A lone histidine, flanked by glycine and valine, sits in a loop of the target, a carrier domain-containing protein from Desulfuromonadales.

Target sequence: MDLIDEMKEILLKVGVEESVVKELSQYLPLAGHVLDSMAYTEFMVALEERYGIKLLDPEAAFIKSLSDIKKEILEKRS

The starting binder is an antibody Fv with no reliably predicted pose: VH: QVQLVESGGGVVQPGRSLRLSCAASGFTFSKYGMHWVRQAPGKGLEWVAVMIYDGGDKDYVDSVKGRFTISRDNSKNTLYLQMNRLRAEDTAVYYCARDAIDYDPDILAYILVGLDVWGQGTTVTVSS VL: DIQMTQSPSSLSASVGDRVTITCRASQGIGINVGWYQQKPGKAPKRLIYAASNLASGVPSRFSGSGSGTEFTLTISSVQPEDFVTYYCLQIFFYPFTFGGGTKVEIK

The two are predicted to dock like this:
């Protein structure tokens, strides 16, 4: 299963509506769009647990899309 | 000072092409998503296209898909809109606009909160 | 695509009046709405972001409210420079869409 597809499954689990997840561009910044602050934090923690990496980092507070997170997962597990 | 300046507008016949440019200054261009927004004479605002900050993804309003191409050159701090097969309904003032971002300390991340910097616009007129 | 229905399309007011402009989204979009002011011949200017936050440098007579599907821009006491056009914009996901605009005219 593609990393983007896996992350979309986790978005569903944190409560993002299925129709939104289905149409979500992997390049759209997640915070301030389809995810409020609580949902964004829940999503990032779920990703950290699933992939065994740290994503929430005050020194790397860039806007993140699914594509950006995929790059981080691949880099940090290599 | 943060600034966007559009150029490349003009009067063209239907079926012809134009390339618009948007020169950016006063900020780190490569870190911002950029948009084109147009306004036909006497009409409201219409979002046209976005180019995300890493240059990988683009999206368009349906009426221009397949005819318009948004692109950026981060080394020149310039956003482009290639407009092919122009139609009369493409007649408008074209604005470039920059993503607005805000820091949310609760999530330790920047969030997108609209379009905060706009150019003055460049006029495209498509007429026979 | 998300449609933003803005009303009224125009309104008349006197200096000092309270003005209210409404946008309704075709689906729930949380607080992903901004309000923009446009003077004739000029680029739009952002007034409100995230439904209710006042942008830097914008007079405190402007305020926004709403979440989900219904959003309101209020001008508490209209000034001479406020007789211009206003737009809402949704940024929930692409394509971004503007409301149809509201022209505020002097009575």
């Amino acid at each position: 299963m593609d990393l983007i597809d896996e992350m979309k499954e986790i978005l569903l689990k944190v409560g993002v509506e299925e129709s939104v997840v289905k149409e979500l561009s992997q390049y759209l910044p997640l915070a301030g769009h389809v995810l409020d602050s609580m949902a964004y934090t829940e999503f990032m923690v779920a990703l950290e647990e699933r992939y065994g990496i740290k994503l929430l980092d005050p020194e790397a507070a860039f806007i993140k899309s699914l594509s950006d997170i995929k790059k981080e997962i691949l880099e940090k597990r290599s | 000072q943060v600034q966007l300046v559009e150029s490349g507008g003009g009067v063209v016949q239907p079926g012809r092409s134009l390339r618009l440019s948007c020169a950016a200054s006063g900020f780190t261009f490569s870190k911002y998503g950029m948009h084109w927004v147009r306004q036909a004479p006497g009409k409201g605002l219409e979002w046209v296209a976005v180019m995300i900050y890493d240059g990988g993804d683009k999206d368009y309003v349906d009426s221009v898909k397949g005819r318009f191409t948004i692109s950026r050159d981060n080394s020149k701090n310039t956003l482009y809109l290639q407009m092919n097969r122009l139609r009369a309904e493409d007649t408008a003032v074209y604005y470039c606009a920059r993503d607005a971002i805000d820091y949310d300390p609760d999530i330790l991340a920047y969030i997108l909160v609209g379009l905060d910097v706009w150019g003055q616009g460049t006029t495209v007129t498509v007429s026979s | 695509d998300i449609q933003m229905t803005q009303s009224p399309s125009s309104l008349s007011a006197s200096v000092g009046d309270r003005v209210t402009i409404t946008c309704r989204a075709s689906q729930g979009i949380g607080i992903n709405v901004g309000w923009y002011q446009q003077k004739p011949g000029k680029a739009p200017k952002r007034l409100i972001y995230a439904a209710s936050n006042l942008a830097s440098g914008v007079p405190s007579r402007f305020s926004g409210s709403g979440s989900g599907t219904e959003f309101t821009l209020t001008i508490s006491s209209v000034q001479p420079e406020d007789f211009v056009t206003y737009y809402c914009l949704q940024i929930f996901f692409y394509p971004f869409t503007f409301g149809g605009g509201t022209k505020v005219e002097i009575k």

Every structure and effect here is predicted, and none is measured. Numbering runs sequentially along each chain. Binder residues are marked heavy or light, and all others belong to the target.

## Candidate 1

Heavy Y53R leaves predicted binding essentially unchanged. Neither tyrosine nor arginine at this CDR-H2 position gives a dependable pose, so the starting design stays.

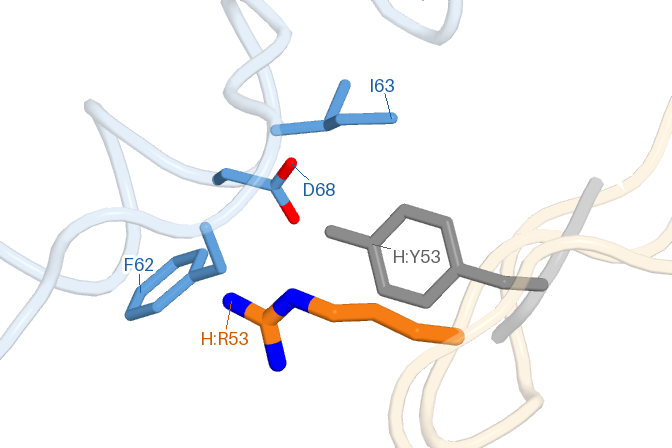
Heavy Y53R is shown with the old side chain in gray, the new in orange, and target Phe62, Ile63 and Asp68 in blue. Throughout, dashed lines are the polar contacts of just the one model drawn; the text goes by what most predictions agree on, which may be fewer bonds.

## Candidate 2

Heavy Y53T+I101L+I107A with light F96P is disfavored by the calculation. These mutations span CDR-H2, H3 and L3 and mostly remove nonpolar bulk, but the pose remains too uncertain to supply an explanation.

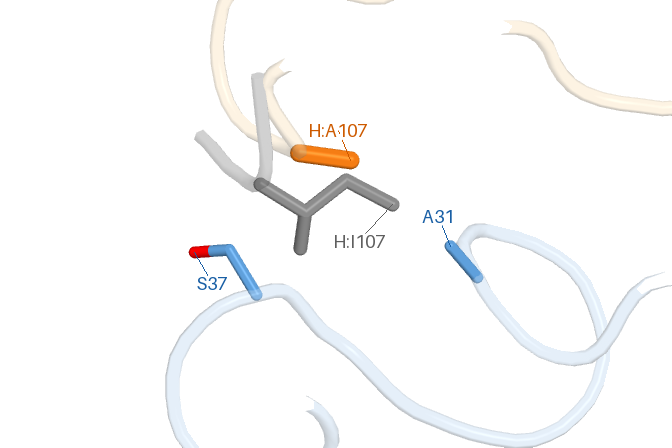
Heavy I107A appears with target Ala31 and Ser37, the old binder laid onto the new pose.

## Candidate 3

With heavy I101V+Y103E and light I91F+F92R, predicted affinity decreases. CDR-H3 and L3 each trade an aromatic ring for a charge, though there are still no trustworthy contacts to interpret.

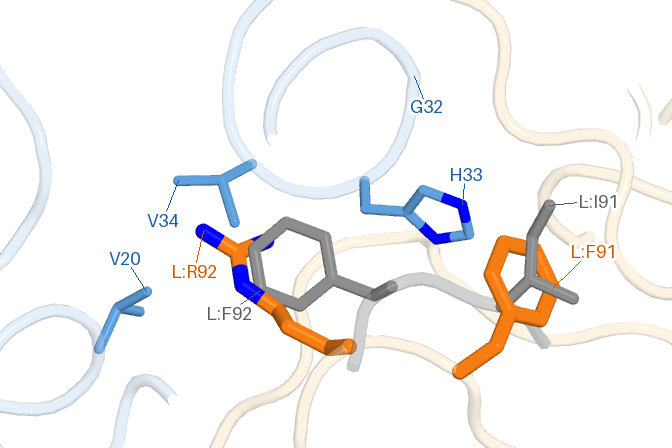
Light I91F+F92R is drawn with target Val20, Gly32, His33 and Val34.

## Candidate 4

Heavy L112A greatly improves predicted binding. A defined pose emerges, in which this CDR-H3 alanine makes a backbone-to-backbone hydrogen bond with Ala31 and rests against Gly32 and His33. A small side chain probably lets the two backbones approach where leucine keeps them apart. This becomes the best design so far.

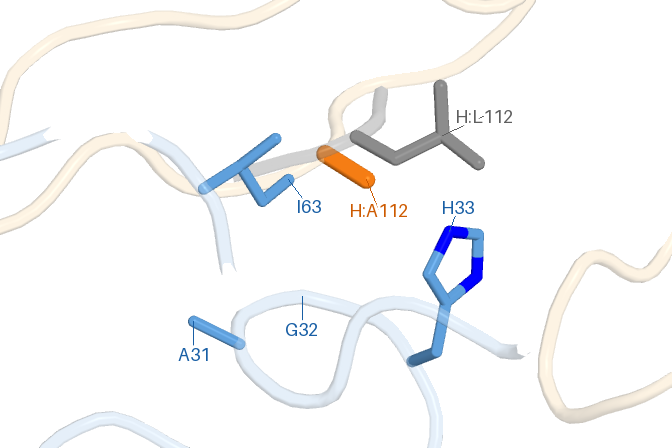
Heavy L112A is shown with target Ala31, Gly32, His33 and Ile63.

## Candidate 5

Heavy A109K+I111W+A112Q with light F96T is strongly disfavored. The pose becomes uncertain, including the contacts of heavy Ala109 with Tyr40, heavy Ile111 with Ala31 and light Phe96 with His33. Renewed bulk at heavy 112 is one plausible cause among the four mutations.

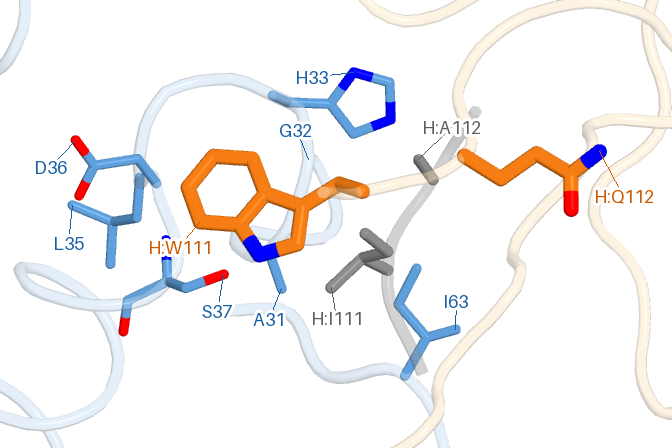
Heavy I111W+A112Q is laid onto the earlier pose, beside target Ala31, Gly32, His33 and Ser37.

## Candidate 6

For heavy K31F+D57I+A109M with light Y94M, predicted affinity falls sharply. The original residues touch Phe62, Tyr27, Tyr40 and Leu28, respectively. Their replacements are all hydrophobic, yet the binder can no longer be placed reliably, and no single cause stands out.

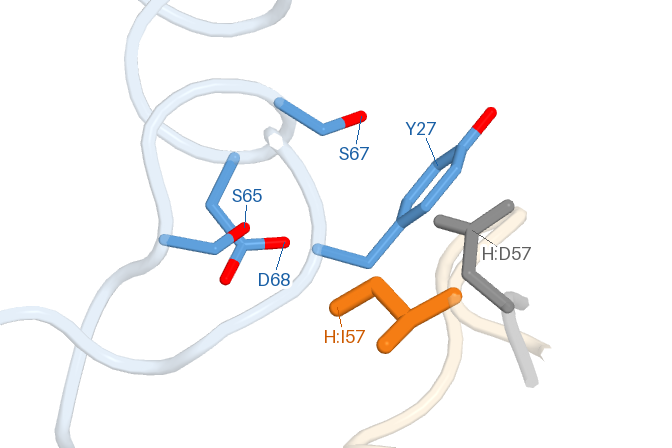
Heavy D57I appears with target Tyr27, Ser65, Ser67 and Asp68.

## Candidate 7

Heavy D57M+I107N with light I91Q+F92S greatly reduces predicted binding and leaves no settled pose. Beforehand, heavy Ile107 lies against Ser37 and Tyr40, light Ile91 against His33, and light Phe92 across Val20, His33 and Val34. Making all three polar may sacrifice useful packing.

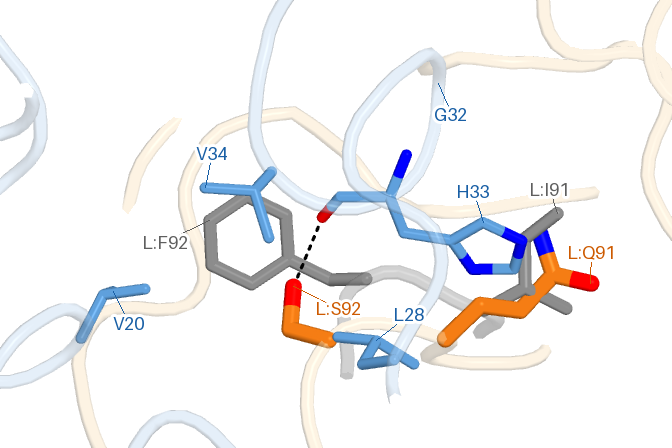
Light I91Q+F92S is drawn with target Val20, Leu28, His33 and Val34.

## Candidate 8

After heavy A112S, predicted binding is about the same. Serine keeps the backbone bond to Ala31 and adds a hydrogen bond to His33, but loses the Gly32 contact. Small size seems to matter more than polarity here. Alanine is retained.

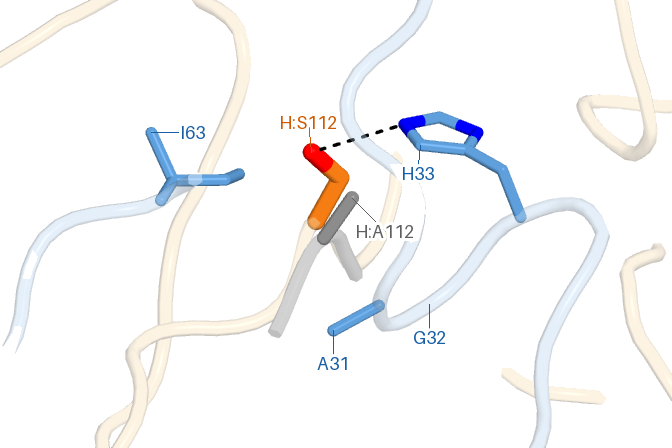
Heavy A112S is shown with target Ala31, Gly32, His33 and Ile63.

## Candidate 9

Heavy I111R with light F92Y is strongly favored by the calculation. Where isoleucine touches only Ala31, the longer heavy Arg111 also meets Gly32 and hydrogen-bonds to Ser37. Light Tyr92 preserves the aromatic packing against Val20, His33 and Val34 and gains a backbone-to-backbone bond with Val34. Either mutation may drive the gain, and both carry forward.

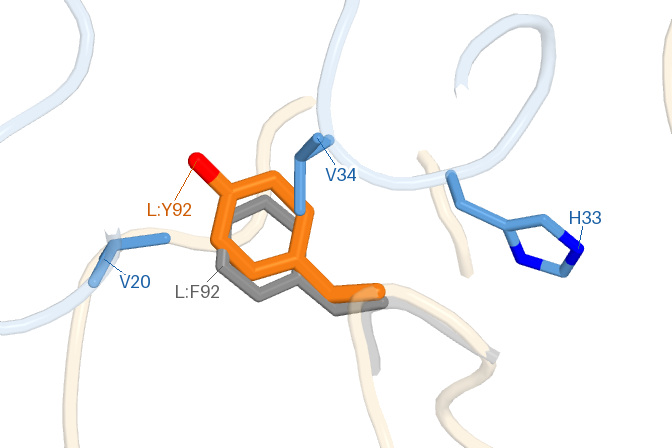
Light F92Y appears with target Val20, His33 and Val34.

## Candidate 10

Heavy D54Y+D59N, in CDR-H2, sharply lowers predicted affinity. Tyrosine removes a negative charge near Asp68, contacts Phe62 and Ile63, and bonds to the Ile63 backbone, while heavy 59 still only grazes Ser25. These local changes do not explain the drop. The cost may lie elsewhere, as heavy Ala112, light Tyr92 and light Phe93 lose contact with Gly32, His33 and Val34, respectively.

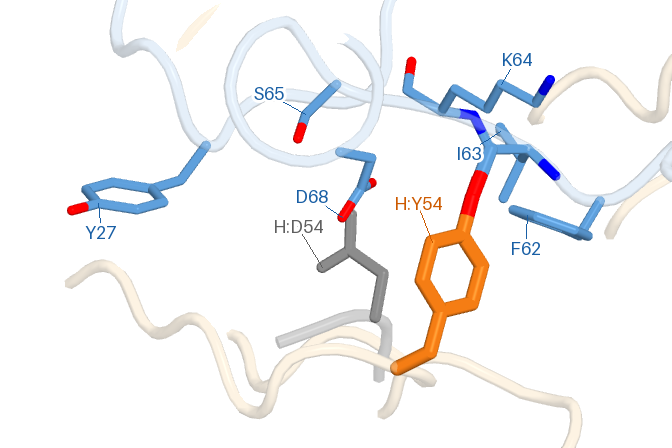
Heavy D54Y is drawn with target Tyr27, Phe62, Ile63 and Asp68.

## Candidate 11

With heavy I52G+Y103W+Y110W and light F93L, predicted affinity increases. Heavy Trp110 spreads its larger ring over Ala61, Phe62 and Ile63 and bonds to the backbones of Ala60 and Ala61, whereas tyrosine engages only Ala61. Heavy 103 shifts from Ala61 to Pro58 and Ala60, and light Leu93 adds Leu24 to its Val20 and Val34 contacts.

Heavy Gly52 gives up a faint contact with Tyr27, while heavy Asp57 and heavy Asp59 gain hydrogen bonds to Ser65 and Ser25. Broader nonpolar coverage plausibly helps, though no mutation is isolated. All four enter the best design so far.

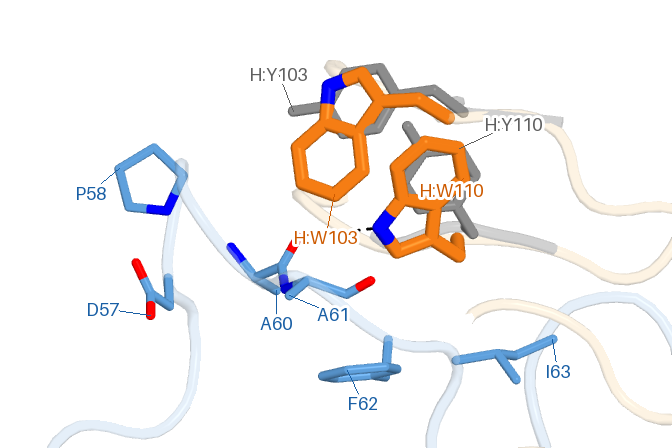
Heavy Y103W+Y110W is shown with target Pro58, Ala60, Ala61, Phe62 and Ile63.

## Candidate 12

Heavy L108Y with light Y94M is heavily disfavored. Heavy Leu108 fits against Leu56, Asp57 and Pro58, but tyrosine reaches only Pro58, and heavy Trp103 loses its packing. Light 94 still touches Leu28, which suggests that the trouble lies mainly in CDR-H3.

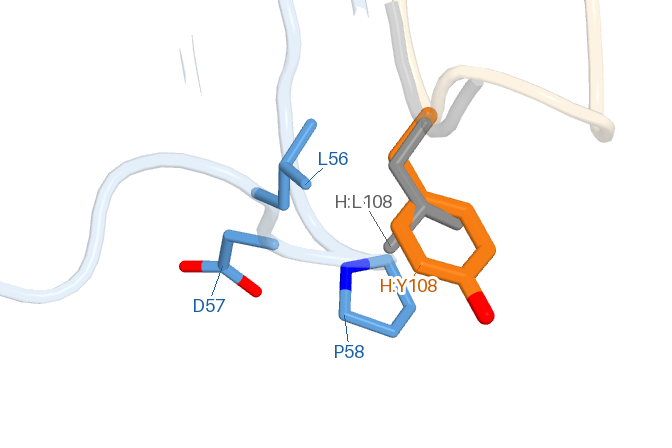
Heavy L108Y appears with target Leu56, Asp57 and Pro58.

## Candidate 13

Under heavy D104P+L108P+R111I with light Y92F, predicted binding is much reduced. Neither proline holds a target contact, and the two reversions remove the hydrogen bonds to Ser37 and Val34. Heavy Trp110 picks up Ala31, Ser37 and Tyr40, suggesting that the rigid prolines reshape CDR-H3.

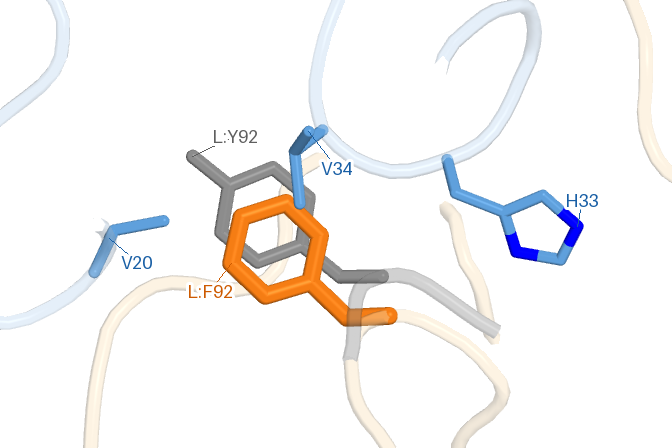
Light Y92F is drawn with target Val20, His33 and Val34.

## Candidate 14

Heavy I107S+A112V brings a large decrease in predicted affinity. Serine keeps Ser37 but loses the contact with Tyr40. Valine retains the Ala31 bond while trading Gly32 for Ile63. Lost packing at heavy 107 and crowding at heavy 112 could both contribute.

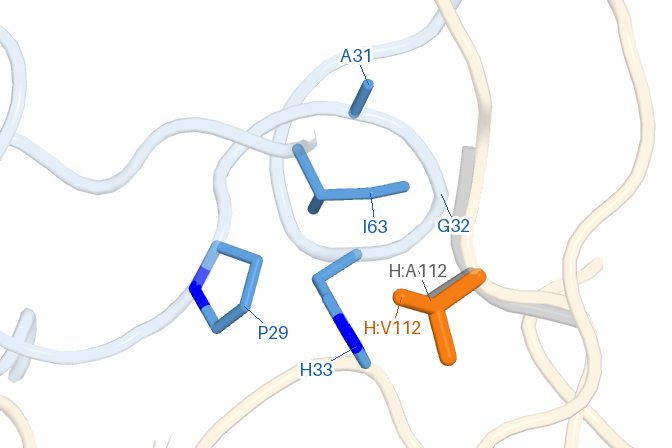
Heavy A112V is shown with target Ala31, Gly32, His33 and Ile63.

## Candidate 15

Heavy D54G is strongly disfavored by the calculation. In the best design so far, this aspartate forms a salt bridge with Lys71 despite lying near Asp68. Glycine makes no lasting contact, and several CDR-H3 contacts also disappear. The bridge may outweigh the repulsion, and glycine may loosen the loop as well.

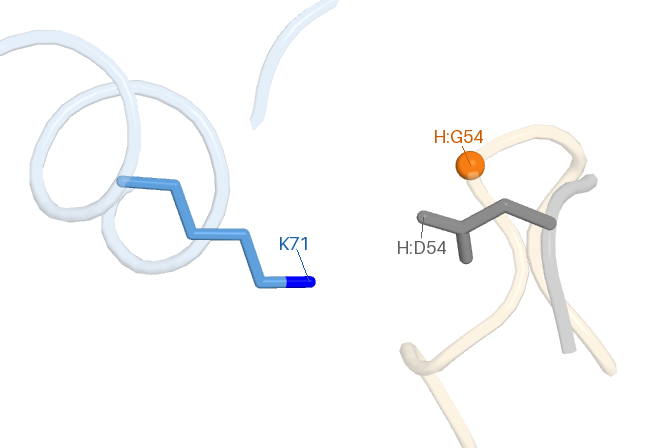
Heavy D54G appears with target Lys71.

## Candidate 16

With light Y92K, predicted binding drops steeply. Lysine keeps only Val20, losing His33, Val34 and the backbone bond, and neighboring light Leu93 also leaves Val34. A flexible, charged chain apparently cannot replace a ring on this largely nonpolar patch.

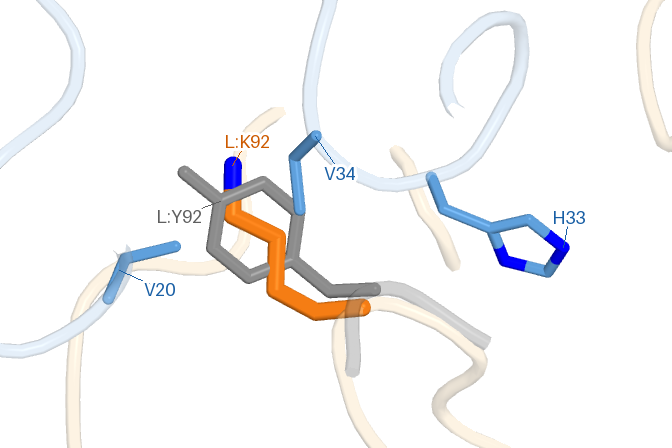
Light Y92K is drawn with target Val20, His33 and Val34.

## Candidate 17

Heavy Y53I with light N32L greatly decreases predicted affinity. Heavy Tyr53 spans Phe62, Ile63 and Asp68, while isoleucine reaches only Phe62. In CDR-L1, leucine still touches His33 but lacks the amide with which asparagine can bond to its backbone. The two losses cannot be separated.

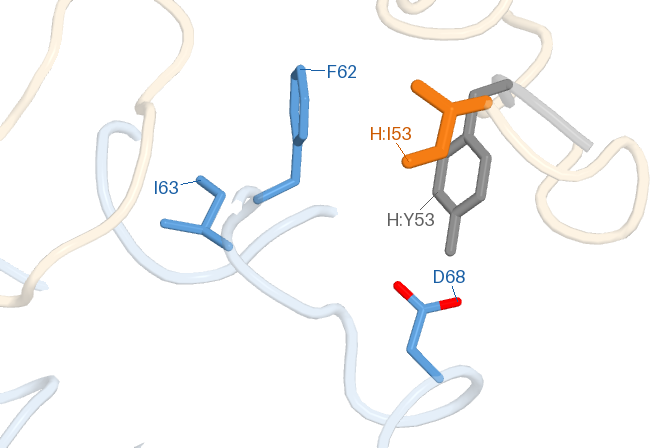
Heavy Y53I is shown with target Phe62, Ile63 and Asp68.

## The resulting design

Candidate 11 is the overall best, carrying heavy I52G+Y103W+Y110W+I111R+L112A and light F92Y+F93L. Its interface is confidently modelled, and its predicted binding is far better than at the start.

Final sequence: VH: QVQLVESGGGVVQPGRSLRLSCAASGFTFSKYGMHWVRQAPGKGLEWVAVMGYDGGDKDYVDSVKGRFTISRDNSKNTLYLQMNRLRAEDTAVYYCARDAIDWDPDILAWRAVGLDVWGQGTTVTVSS VL: DIQMTQSPSSLSASVGDRVTITCRASQGIGINVGWYQQKPGKAPKRLIYAASNLASGVPSRFSGSGSGTEFTLTISSVQPEDFVTYYCLQIYLYPFTFGGGTKVEIK

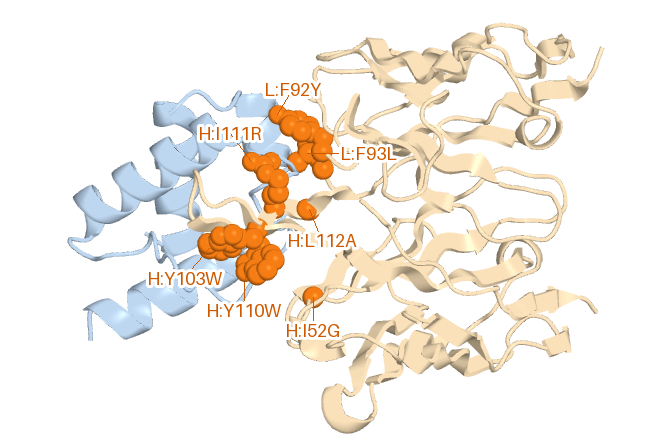
The final complex shows the target in pale blue and the binder in pale orange, with mutated side chains as orange spheres.

The predictions favor a binder that closely surrounds the target's His33 loop. That means alanine or serine at heavy 112 beside Ala31, and an aromatic residue at light 92 over Val20, His33 and Val34. Light Asn32, light Ile91 and light Phe96 also meet the histidine, while heavy Arg111, favored together with light Tyr92, bonds to Ser37.

Along Leu56 to Ile63, they favor broad nonpolar coverage from heavy Leu108 and aromatic rings at heavy 53, 103 and 110. Heavy Ile107 covers Tyr40, and heavy Asp54 supplies a negative charge for Lys71.

Single mutations argue against leucine at heavy 112, glycine at heavy 54 and lysine at light 92. Combined mutations warn, less certainly, against prolines in CDR-H3, polar residues at heavy 107 and tyrosine at heavy 54 or 108.